# Swapping residues in a minibinder for an SgcJ/EcaC family oxidoreductase

The target is a bacterial SgcJ/EcaC family oxidoreductase.

Target sequence: MDLDSSIESIVSTIENGWNEKKGEKYAEAFTEDAEFISITGKYLSGKNEITEWHNDIFEGVYSNTMLKVTVERTRQITDEIASVDSHFEFLQKGGTYFAPGWVLSHAVLKNTNEGWKILQLNNTVPYEPSR

Starting binder sequence: MTPEERRARYRARAEKMIREIEEKAKSLPPEDREVVREQVEQVRRELGGRNIWWLLAFLGVLGAAVEQGKPELIKKFKNGDADFP

Co-folded model of the target and the binder:
């Protein structure tokens, strides 16, 4: 699967996982050894921790939210490594933003036998947003 | 809009969110109300600074925890363990 098709699949997987409140579905976009860093510097190491933490927040303050992902930039670095910059928008019922509104997400992708998967994902909130 | 005007708008939004959180917190048990009071007080001390976007995100999550009224969600703020994506 080429990079662009894999990115479309990754976006669909994380949106559907979030919107269905299924941490395991969300985490299918990630490699087994993937790393996740939240906007507060929380580390999640491996697909299991990514799954469990997302299930926890889906039972908590994010239980009624929707996620919309918009790809801003794609860079293929090698045959095996790429990066993707996206806006993750967190929405509540009625389509208004839920905190933090949106984050800039930087993902490092690894080319695997099952297509490109997320090896590392880091979320950032702008210090002084211009948007 | 100038950066100063944008920041003032965000600060006004934060102050409105604080008042809404304080009103909803009145229905919480005393121990949970005290956690919320402490968190809001800290946010107020920082409203004049440059971290306004973070403060808005923080208030959004705190407000959701207060709205749900679950002690386990509110307790996370006391321990610095509130959930952010």
């Amino acid at each position: 699967m080429d990079l662009d098709s894999s990115i479309e699949s990754i976006v669909s997987t994380i949106e559907n996982g979030w919107n269905e409140k299924k941490g395991e579905k969300y985490a299918e976009a990630f490699t087994e050894d993937a790393e996740f860093i939240s906007i507060t510097g929380k580390y999640l190491s491996g697909k299991n921790e990514i799954t469990e933490w997302h299930n926890d927040i889906f039972e908590g303050v994010y239980s009624n939210t929707m996620l919309k992902v918009t790809v801003e930039r794609t860079r293929q670095i090698t045959d095996e490594i790429a990066s993707v910059d996206s806006h993750f928008e967190f929405l509540q019922k009625g389509g208004t933003y839920f905190a933090p509104g949106w984050v800039l997400s930087h993902a490092v992708l690894k080319n695997t036998n099952e297509g490109w998967k997320i090896l590392q994902l880091n979320n950032t909130v702008p210090y002084e947003p211009s948007r | 809009m100038t950066p100063e005007e944008r920041r003032a708008r965000y600060r006004a939004r934060a102050e409105k969110m604080i008042r809404e959180i304080e009103e909803k917190a009145k229905s919480l048990p005393p121990e949970d109300r005290e956690v919320v009071r402490e968190q809001v007080e800290q946010v107020r001390r920082e409203l004049g600074g440059r971290n306004i976007w973070w403060l808005l995100a923080f208030l959004g999550v705190l407000g959701a925890a207060v709205e749900q009224g679950k002690p386990e969600l509110i307790k996370k703020f006391k321990n610095g363990d509130a959930d952010f994506p």

All structures and binding effects described here are computational predictions rather than laboratory measurements.

## Gly60 to Leu and Asp83 to Asn

Upon swapping the binder's Gly60 to Leu and Asp83 to Asn, the complex is predicted to form far less readily, and the candidate finds no reliable pose. In the starting design, our reference, Gly60 in helix 3 grazes the target's Phe98 and Ala99. Asp83, in the C-terminal tail, hydrogen bonds to target Trp53 and rests against target Ile57. Leucine may crowd the helix, or asparagine may weaken that bond by removing the charge. The pair cannot tell us which, and both are dropped.

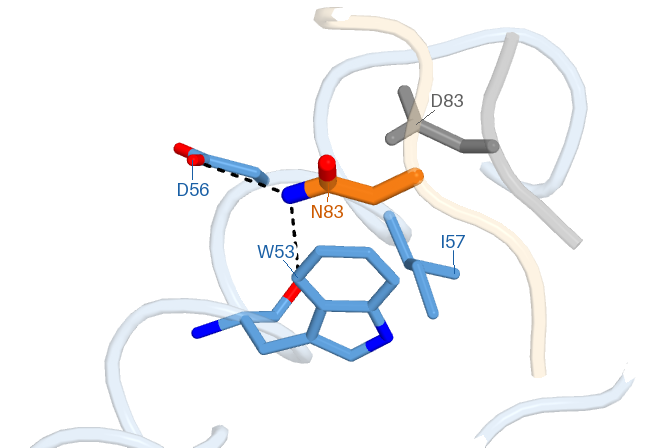
Asp83 to Asn, with the old side chain in gray, the new one in orange and the target's Trp53, Asp56 and Ile57 in blue. Throughout, dashed lines are the polar contacts of just the one model drawn; the text goes by what most predictions agree on, which may be fewer bonds.

## Tyr10 to Phe and Phe84 to Pro

When introduced together, Tyr10 to Phe and Phe84 to Pro are predicted to impair binding severely, leaving no credible complex. The binder's Tyr10, in helix 1, lies against target Pro129, while Phe84 in the tail covers target Ile39 and Thr40. The first swap removes only a hydroxyl, but the second removes an aromatic ring and restricts the backbone. That makes proline the likelier culprit, though it is not tested alone. The reference stays.

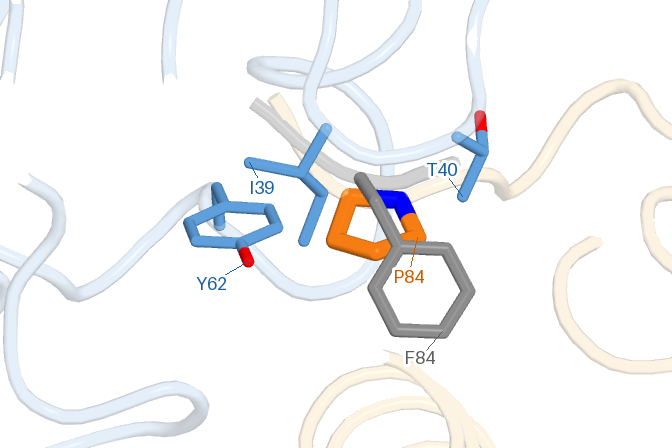
Phe84 to Pro, beside the target's Ile39, Thr40 and Tyr62.

## Arg6 to Lys

Introduced into helix 1, Arg6 to Lys is a neutral change for predicted binding. The arginine only brushes target Pro129 and Ser130, whereas lysine forms a salt bridge with target Glu128. The binder's Trp53 also gains contact with target Tyr127, including a hydrogen bond to its backbone. However, binder Arg7 loses its own bridge to Glu128, and binder Tyr10 and Arg50 lose their packing. Gains and losses appear to cancel, and Arg6 stays.

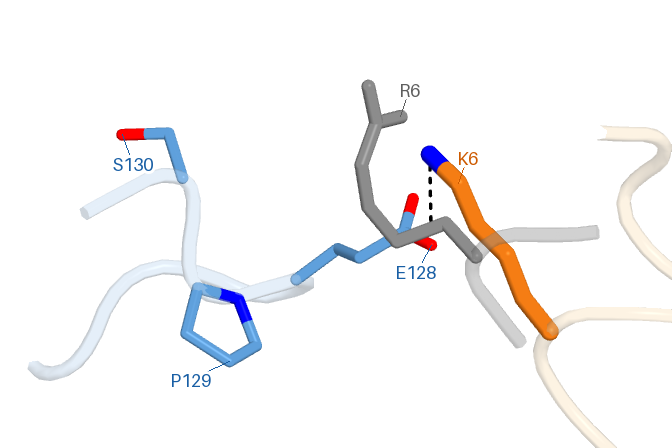
Arg6 to Lys, near the target's Glu128, Pro129 and Ser130.

## Ala65 to Leu and Pro85 to Ala

With Ala65 swapped to Leu and Pro85 to Ala, the modelled complex forms much less readily and has no dependable arrangement. Ala65, in helix 3, makes only glancing contact with target Val61. Pro85, the binder's last residue, nestles against target Tyr62, Phe90 and Pro100 and shares a backbone hydrogen bond with target Ile39. Alanine might underfill that hydrophobic site, leucine might be too large for its own, or both. Neither is kept.

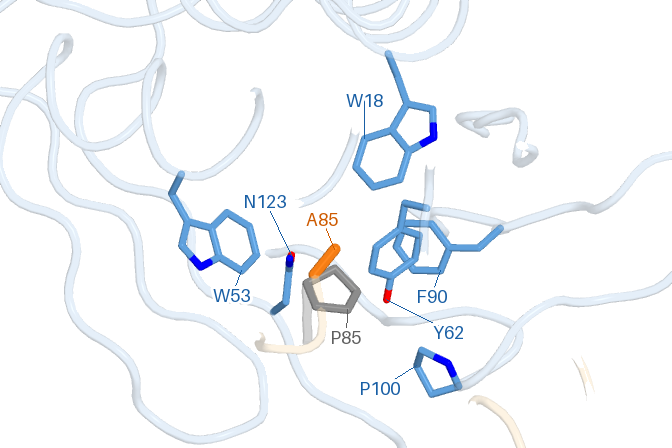
Pro85 to Ala, among the target's Trp18, Trp53, Tyr62, Phe90, Pro100 and Asn123.

## Ala64 to Tyr

On its own, Ala64 to Tyr is predicted to impair binding sharply, and the binder no longer docks convincingly. In the reference, this helix 3 alanine presses its methyl group against the target's Val61 and Phe98. A tyrosine ring would suit those neighbors chemically, so the likely problem is a lack of room. Ala64 stays.

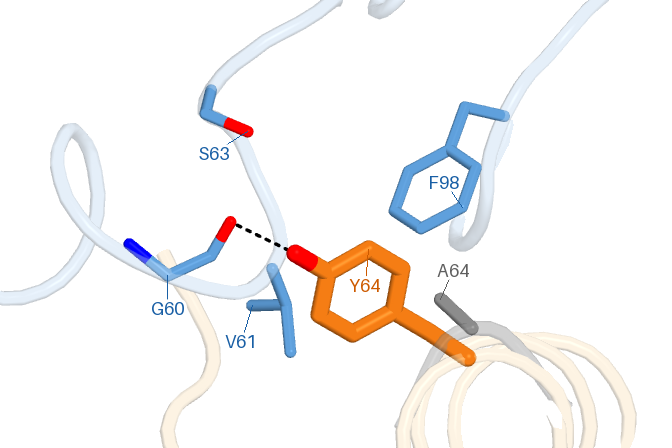
Ala64 to Tyr, facing the target's Gly60, Val61, Ser63 and Phe98.

## Ala64 to His

Ala64 to His is a major setback for predicted binding, again with no trustworthy pose. Histidine is smaller than tyrosine, but it still puts a rigid ring, and a polar one, where a methyl group meets target Val61 and Phe98. The two results suggest that the helix sits too close to the target here for a ring. The reference is unchanged.

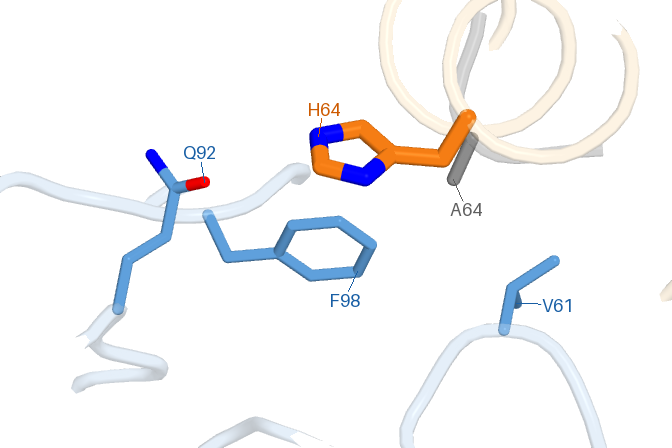
Ala64 to His, with the target's Val61, Gln92 and Phe98.

## Arg50 to Glu and Gln68 to Leu

Upon swapping Arg50 to Glu and Gln68 to Leu, the complex is predicted to form more readily. Arg50, in the loop before helix 3, leans on target Tyr127, while the glutamate makes no lasting contact. In helix 3, Gln68 gives up a hydrogen bond to the backbone of target Gly60, and leucine lies against that glycine and target Val61 instead.

The binder's Lys70 gains a hydrogen bond to the backbone of target Glu59, although binder Arg7, Tyr10 and Trp53 each lose a contact. Leucine's nonpolar packing is a plausible source of the gain, but neither swap is isolated here. Both enter the new reference.

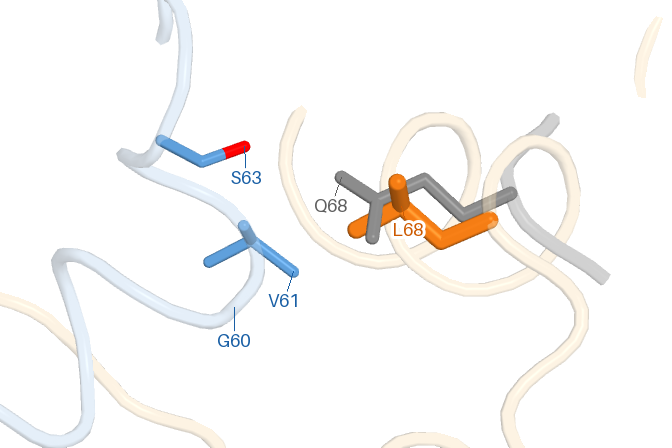
Gln68 to Leu, alongside the target's Gly60, Val61 and Ser63.

## Val61 to Pro

When introduced into helix 3, Val61 to Pro improves predicted binding. The binder's valine touches only the target's own Val61, while proline also meets target Tyr62 and Phe98. Proline often disrupts helices, but its compact shape may suit this spot better than branched valine.

Contacts shift elsewhere too. Binder Arg6 settles on target Pro129 and Ser130, and Arg7 regains its salt bridge with target Glu128. Binder Ala57 and Leu68 lose some packing, and Lys70 loses its hydrogen bond. The benefit may therefore come partly from how the whole binder sits. Pro61 is carried forward.

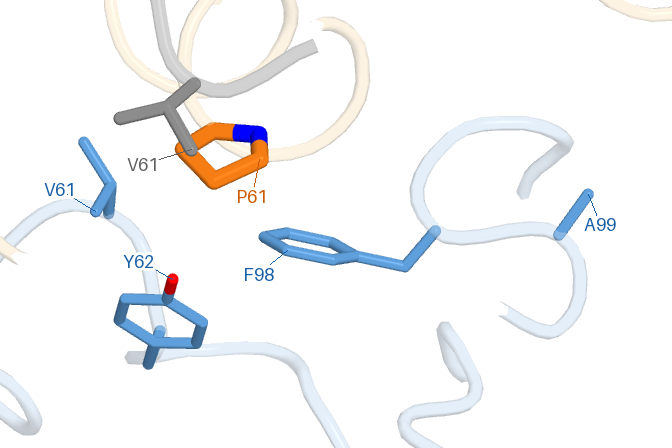
The binder's Val61 to Pro, against the target's Val61, Tyr62, Phe98 and Ala99.

## Lys16 to Glu

Introduced into helix 1, Lys16 to Glu is predicted to be neutral for binding. The lysine just skims target Thr96, and the glutamate has no persistent partner on the target. Even a charge reversal seems to matter little this far out on the rim of the interface. The reference keeps Lys16.

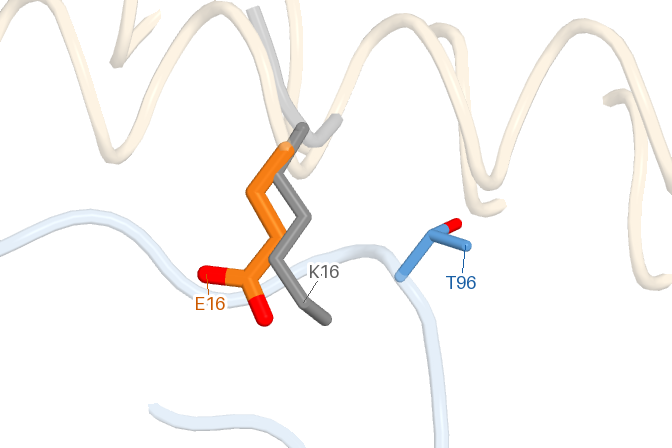
Lys16 to Glu, near the target's Thr96.

## Arg13 to His and Ala65 to Ile

After Arg13 is swapped to His and Ala65 to Ile, the computed complex forms far less readily, with no well-defined binding mode. Arg13 reaches from helix 1 to target Ala99, a contact the shorter histidine may miss. Isoleucine adds bulk where Ala65 lightly touches target Val61. Both candidates that enlarge position 65 fare badly, which hints at crowding, but each carries a second swap. The reference stands.

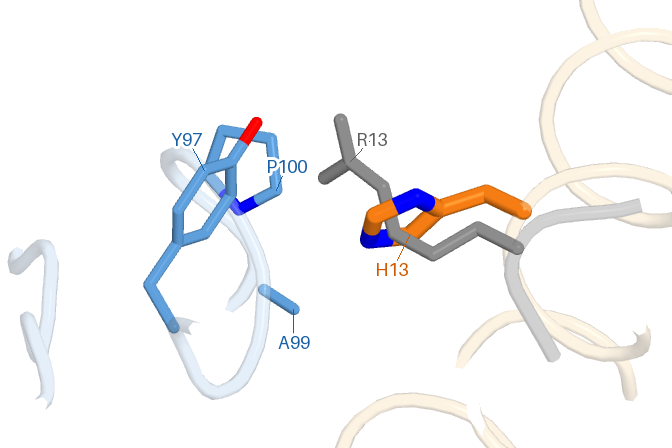
Arg13 to His, by the target's Tyr97, Ala99 and Pro100.

## Glu50 to Lys

In this binder, Glu50 to Lys is predicted to improve binding. The glutamate rests on target Tyr127 in the current reference, and so does the lysine, so the contacts do not explain the gain. A positive charge may be more comfortable near the target's Glu128, though no new salt bridge appears. Lys50 joins the reference.

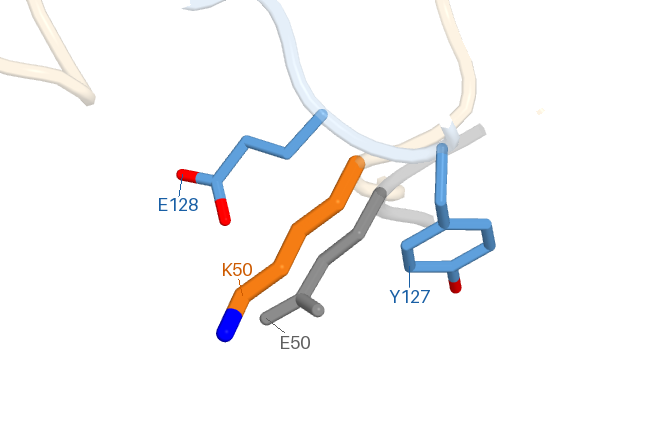
Glu50 to Lys, next to the target's Tyr127 and Glu128.

## Arg6 to Leu and Lys50 to Glu

Together, Arg6 to Leu and Lys50 to Glu are a neutral change for predicted binding. Leucine keeps arginine's packing on target Pro129, Ser130 and Arg131 but cannot hydrogen bond to the Pro129 backbone. Position 50 stays on target Tyr127. Elsewhere, binder Pro3 and Asp83 gain contacts with target Glu128 and Tyr62 respectively, while binder Arg7 loses its salt bridge and Ile52 leaves Pro129.

Since Lys50 is favored over glutamate when tested alone, Leu6 may be offsetting a loss. The reference retains Arg6 and Lys50.

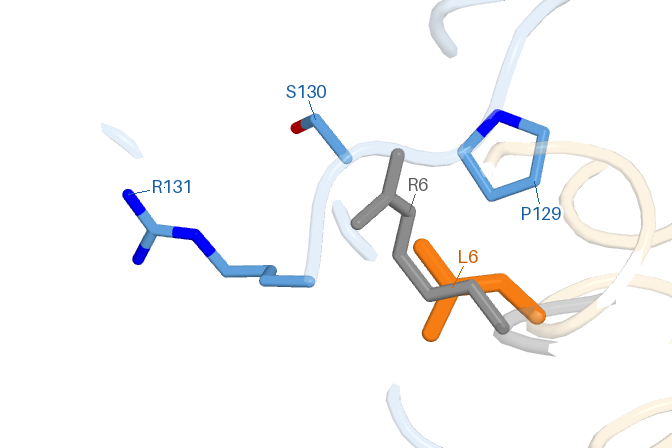
Arg6 to Leu, along the target's Pro129, Ser130 and Arg131.

## Leu56 to Tyr

Upon swapping Leu56 to Tyr, the complex is expected to form less readily. Both side chains reach target Pro100 from helix 3, so the larger ring wins no new partner. Meanwhile, binder Arg7 parts from target Pro129, and binder Trp53 from target Arg131. The added bulk may nudge the binder away from the target's C-terminal stretch. Leu56 stays.

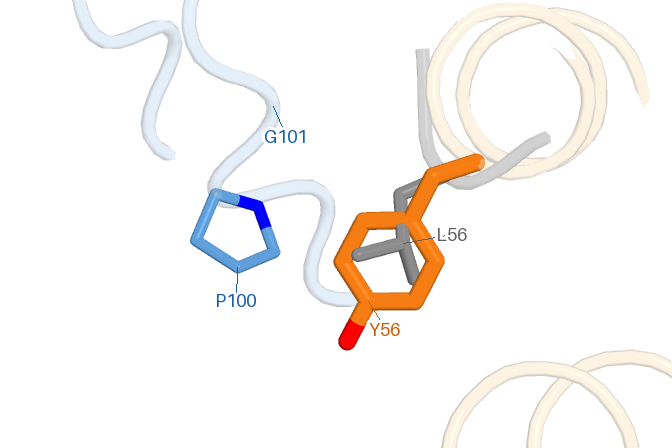
Leu56 to Tyr, beside the target's Pro100 and Gly101.

## Pro61 to Ala

When introduced into helix 3, Pro61 to Ala has essentially no effect on predicted binding. Proline sits against target Val61, Tyr62 and Phe98, whereas alanine only grazes the first two. Binder Ala64 also loses touch with Phe98, and the backbone of binder Asp83 gains a hydrogen bond to Tyr62. That so much packing can go suggests compactness matters more here than proline's particular contacts. The reference keeps Pro61.

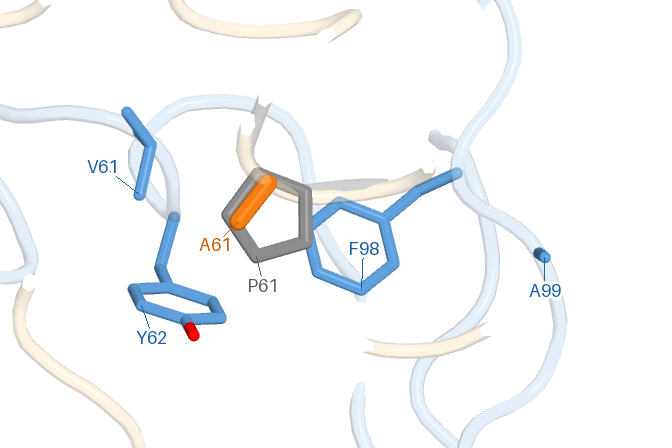
Pro61 to Ala, facing the target's Val61, Tyr62, Phe98 and Ala99.

## Ala65 to Gly

Introduced into this binder, Ala65 to Gly is a setback for predicted binding. Either residue makes only faint contact with target Val61, so the local packing explains little. Glycine's flexibility may instead loosen helix 3. The backbone of binder Phe84 gains a hydrogen bond to target Ser38, but binder Arg7 and Trp53 lose their hold on target Pro129 and Arg131 respectively. Ala65 remains.

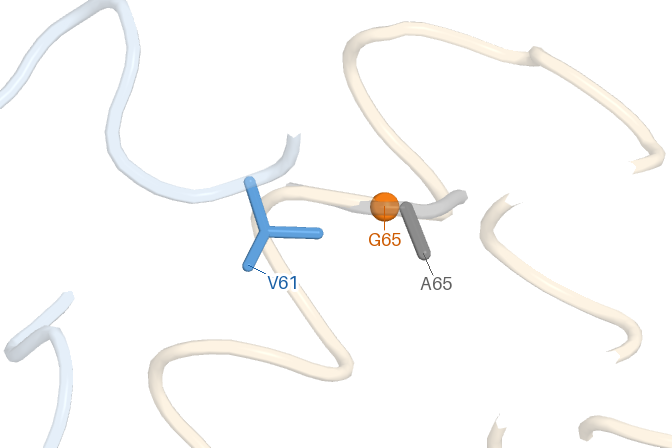
Ala65 to Gly, near the target's Val61.

## Pro85 to Val

With Pro85 swapped to Val, the modelled complex forms more readily. Like proline in the current reference, valine tucks against target Trp18, Tyr62 and Phe90 and shares a backbone hydrogen bond with target Ile39. Its backbone also makes new hydrogen bonds to target Tyr62 and Asn123. Opening the proline ring probably frees the end of the chain to reach those partners, while valine still fills the hydrophobic pocket. Val85 is carried forward.

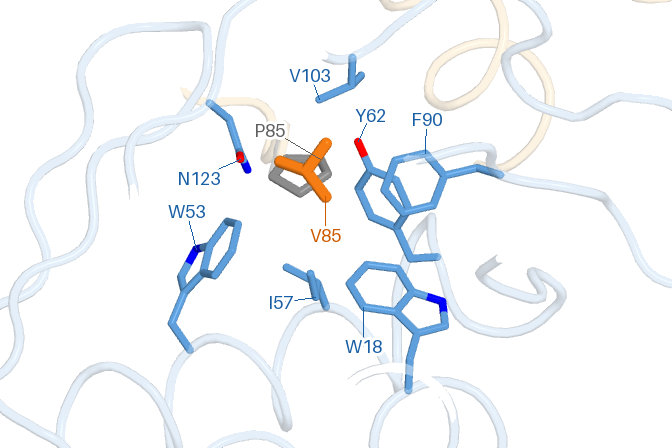
Pro85 to Val, surrounded by the target's Trp18, Trp53, Ile57, Tyr62, Phe90, Val103 and Asn123.

## Pro61 to Met

When placed in helix 3, Pro61 to Met is predicted to impair binding greatly. Methionine meets the same target residues as proline: Val61, Tyr62 and Phe98. Binder Val85 even gains contact with target Trp53, but binder Arg7 comes off target Pro129 and binder Trp53 off target Arg131. With alanine tolerated here, the likely explanation is that a long side chain props the helix out of position. Pro61 stays.

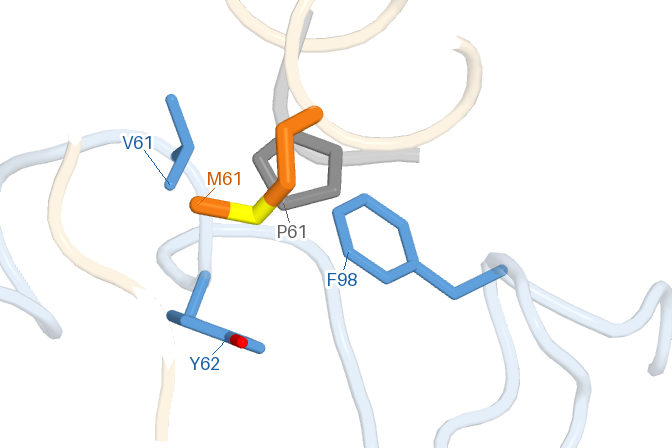
Pro61 to Met, against the target's Val61, Tyr62 and Phe98.

## The best design and what the target wants

The best design is the Pro85 to Val candidate. It differs from the start by Arg50 to Lys, Val61 to Pro, Gln68 to Leu and Pro85 to Val, and is predicted to bind far better, with a confidently modelled interface.

Final binder sequence: MTPEERRARYRARAEKMIREIEEKAKSLPPEDREVVREQVEQVRRELGGKNIWWLLAFLGPLGAAVELGKPELIKKFKNGDADFV

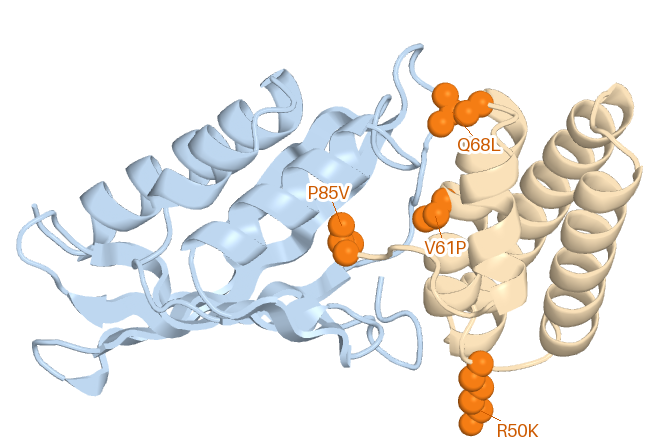
The whole final complex, with the target in pale blue, the binder in pale orange and the side chains that differ from the start as orange spheres.

At the binder's tail, the predictions favor valine over proline at position 85, where a hydrophobic side chain meets target Trp18, Tyr62 and Phe90 and the backbone bonds to Ile39, Tyr62 and Asn123. Next to it, binder Phe84 covers target Ile39 and Thr40, and Asp83 hydrogen bonds to target Trp53. Both seem worth preserving, though they are changed only in paired swaps.

Where helix 3 crosses target Val61, Tyr62 and Phe98, the predictions favor compact side chains: proline or alanine at 61 and alanine at 64 and 65. Leu68 arrives in a favorable pair, but its own contribution is unresolved. Earlier in the helix, the binder's Trp53 and Trp54, never varied, supply broad aromatic surfaces. The first lies on target Trp102, Pro126, Pro129 and Arg131, and the second on Ile39, Thr40 and Val125.

The target's C-terminal stretch, from Tyr127 to Arg131, is held by binder Arg6, Arg7, Arg9 and Tyr10, along with residues 50 to 53. Arg7 pairs with target Glu128, lysine is preferred to glutamate at 50 when compared alone, and position 6 appears tolerant. The clearest things to avoid are rings at binder position 64 and methionine at 61, followed by tyrosine at 56 and glycine at 65. Larger residues at 60 and 65 are also suspect, though that evidence comes only from pairs.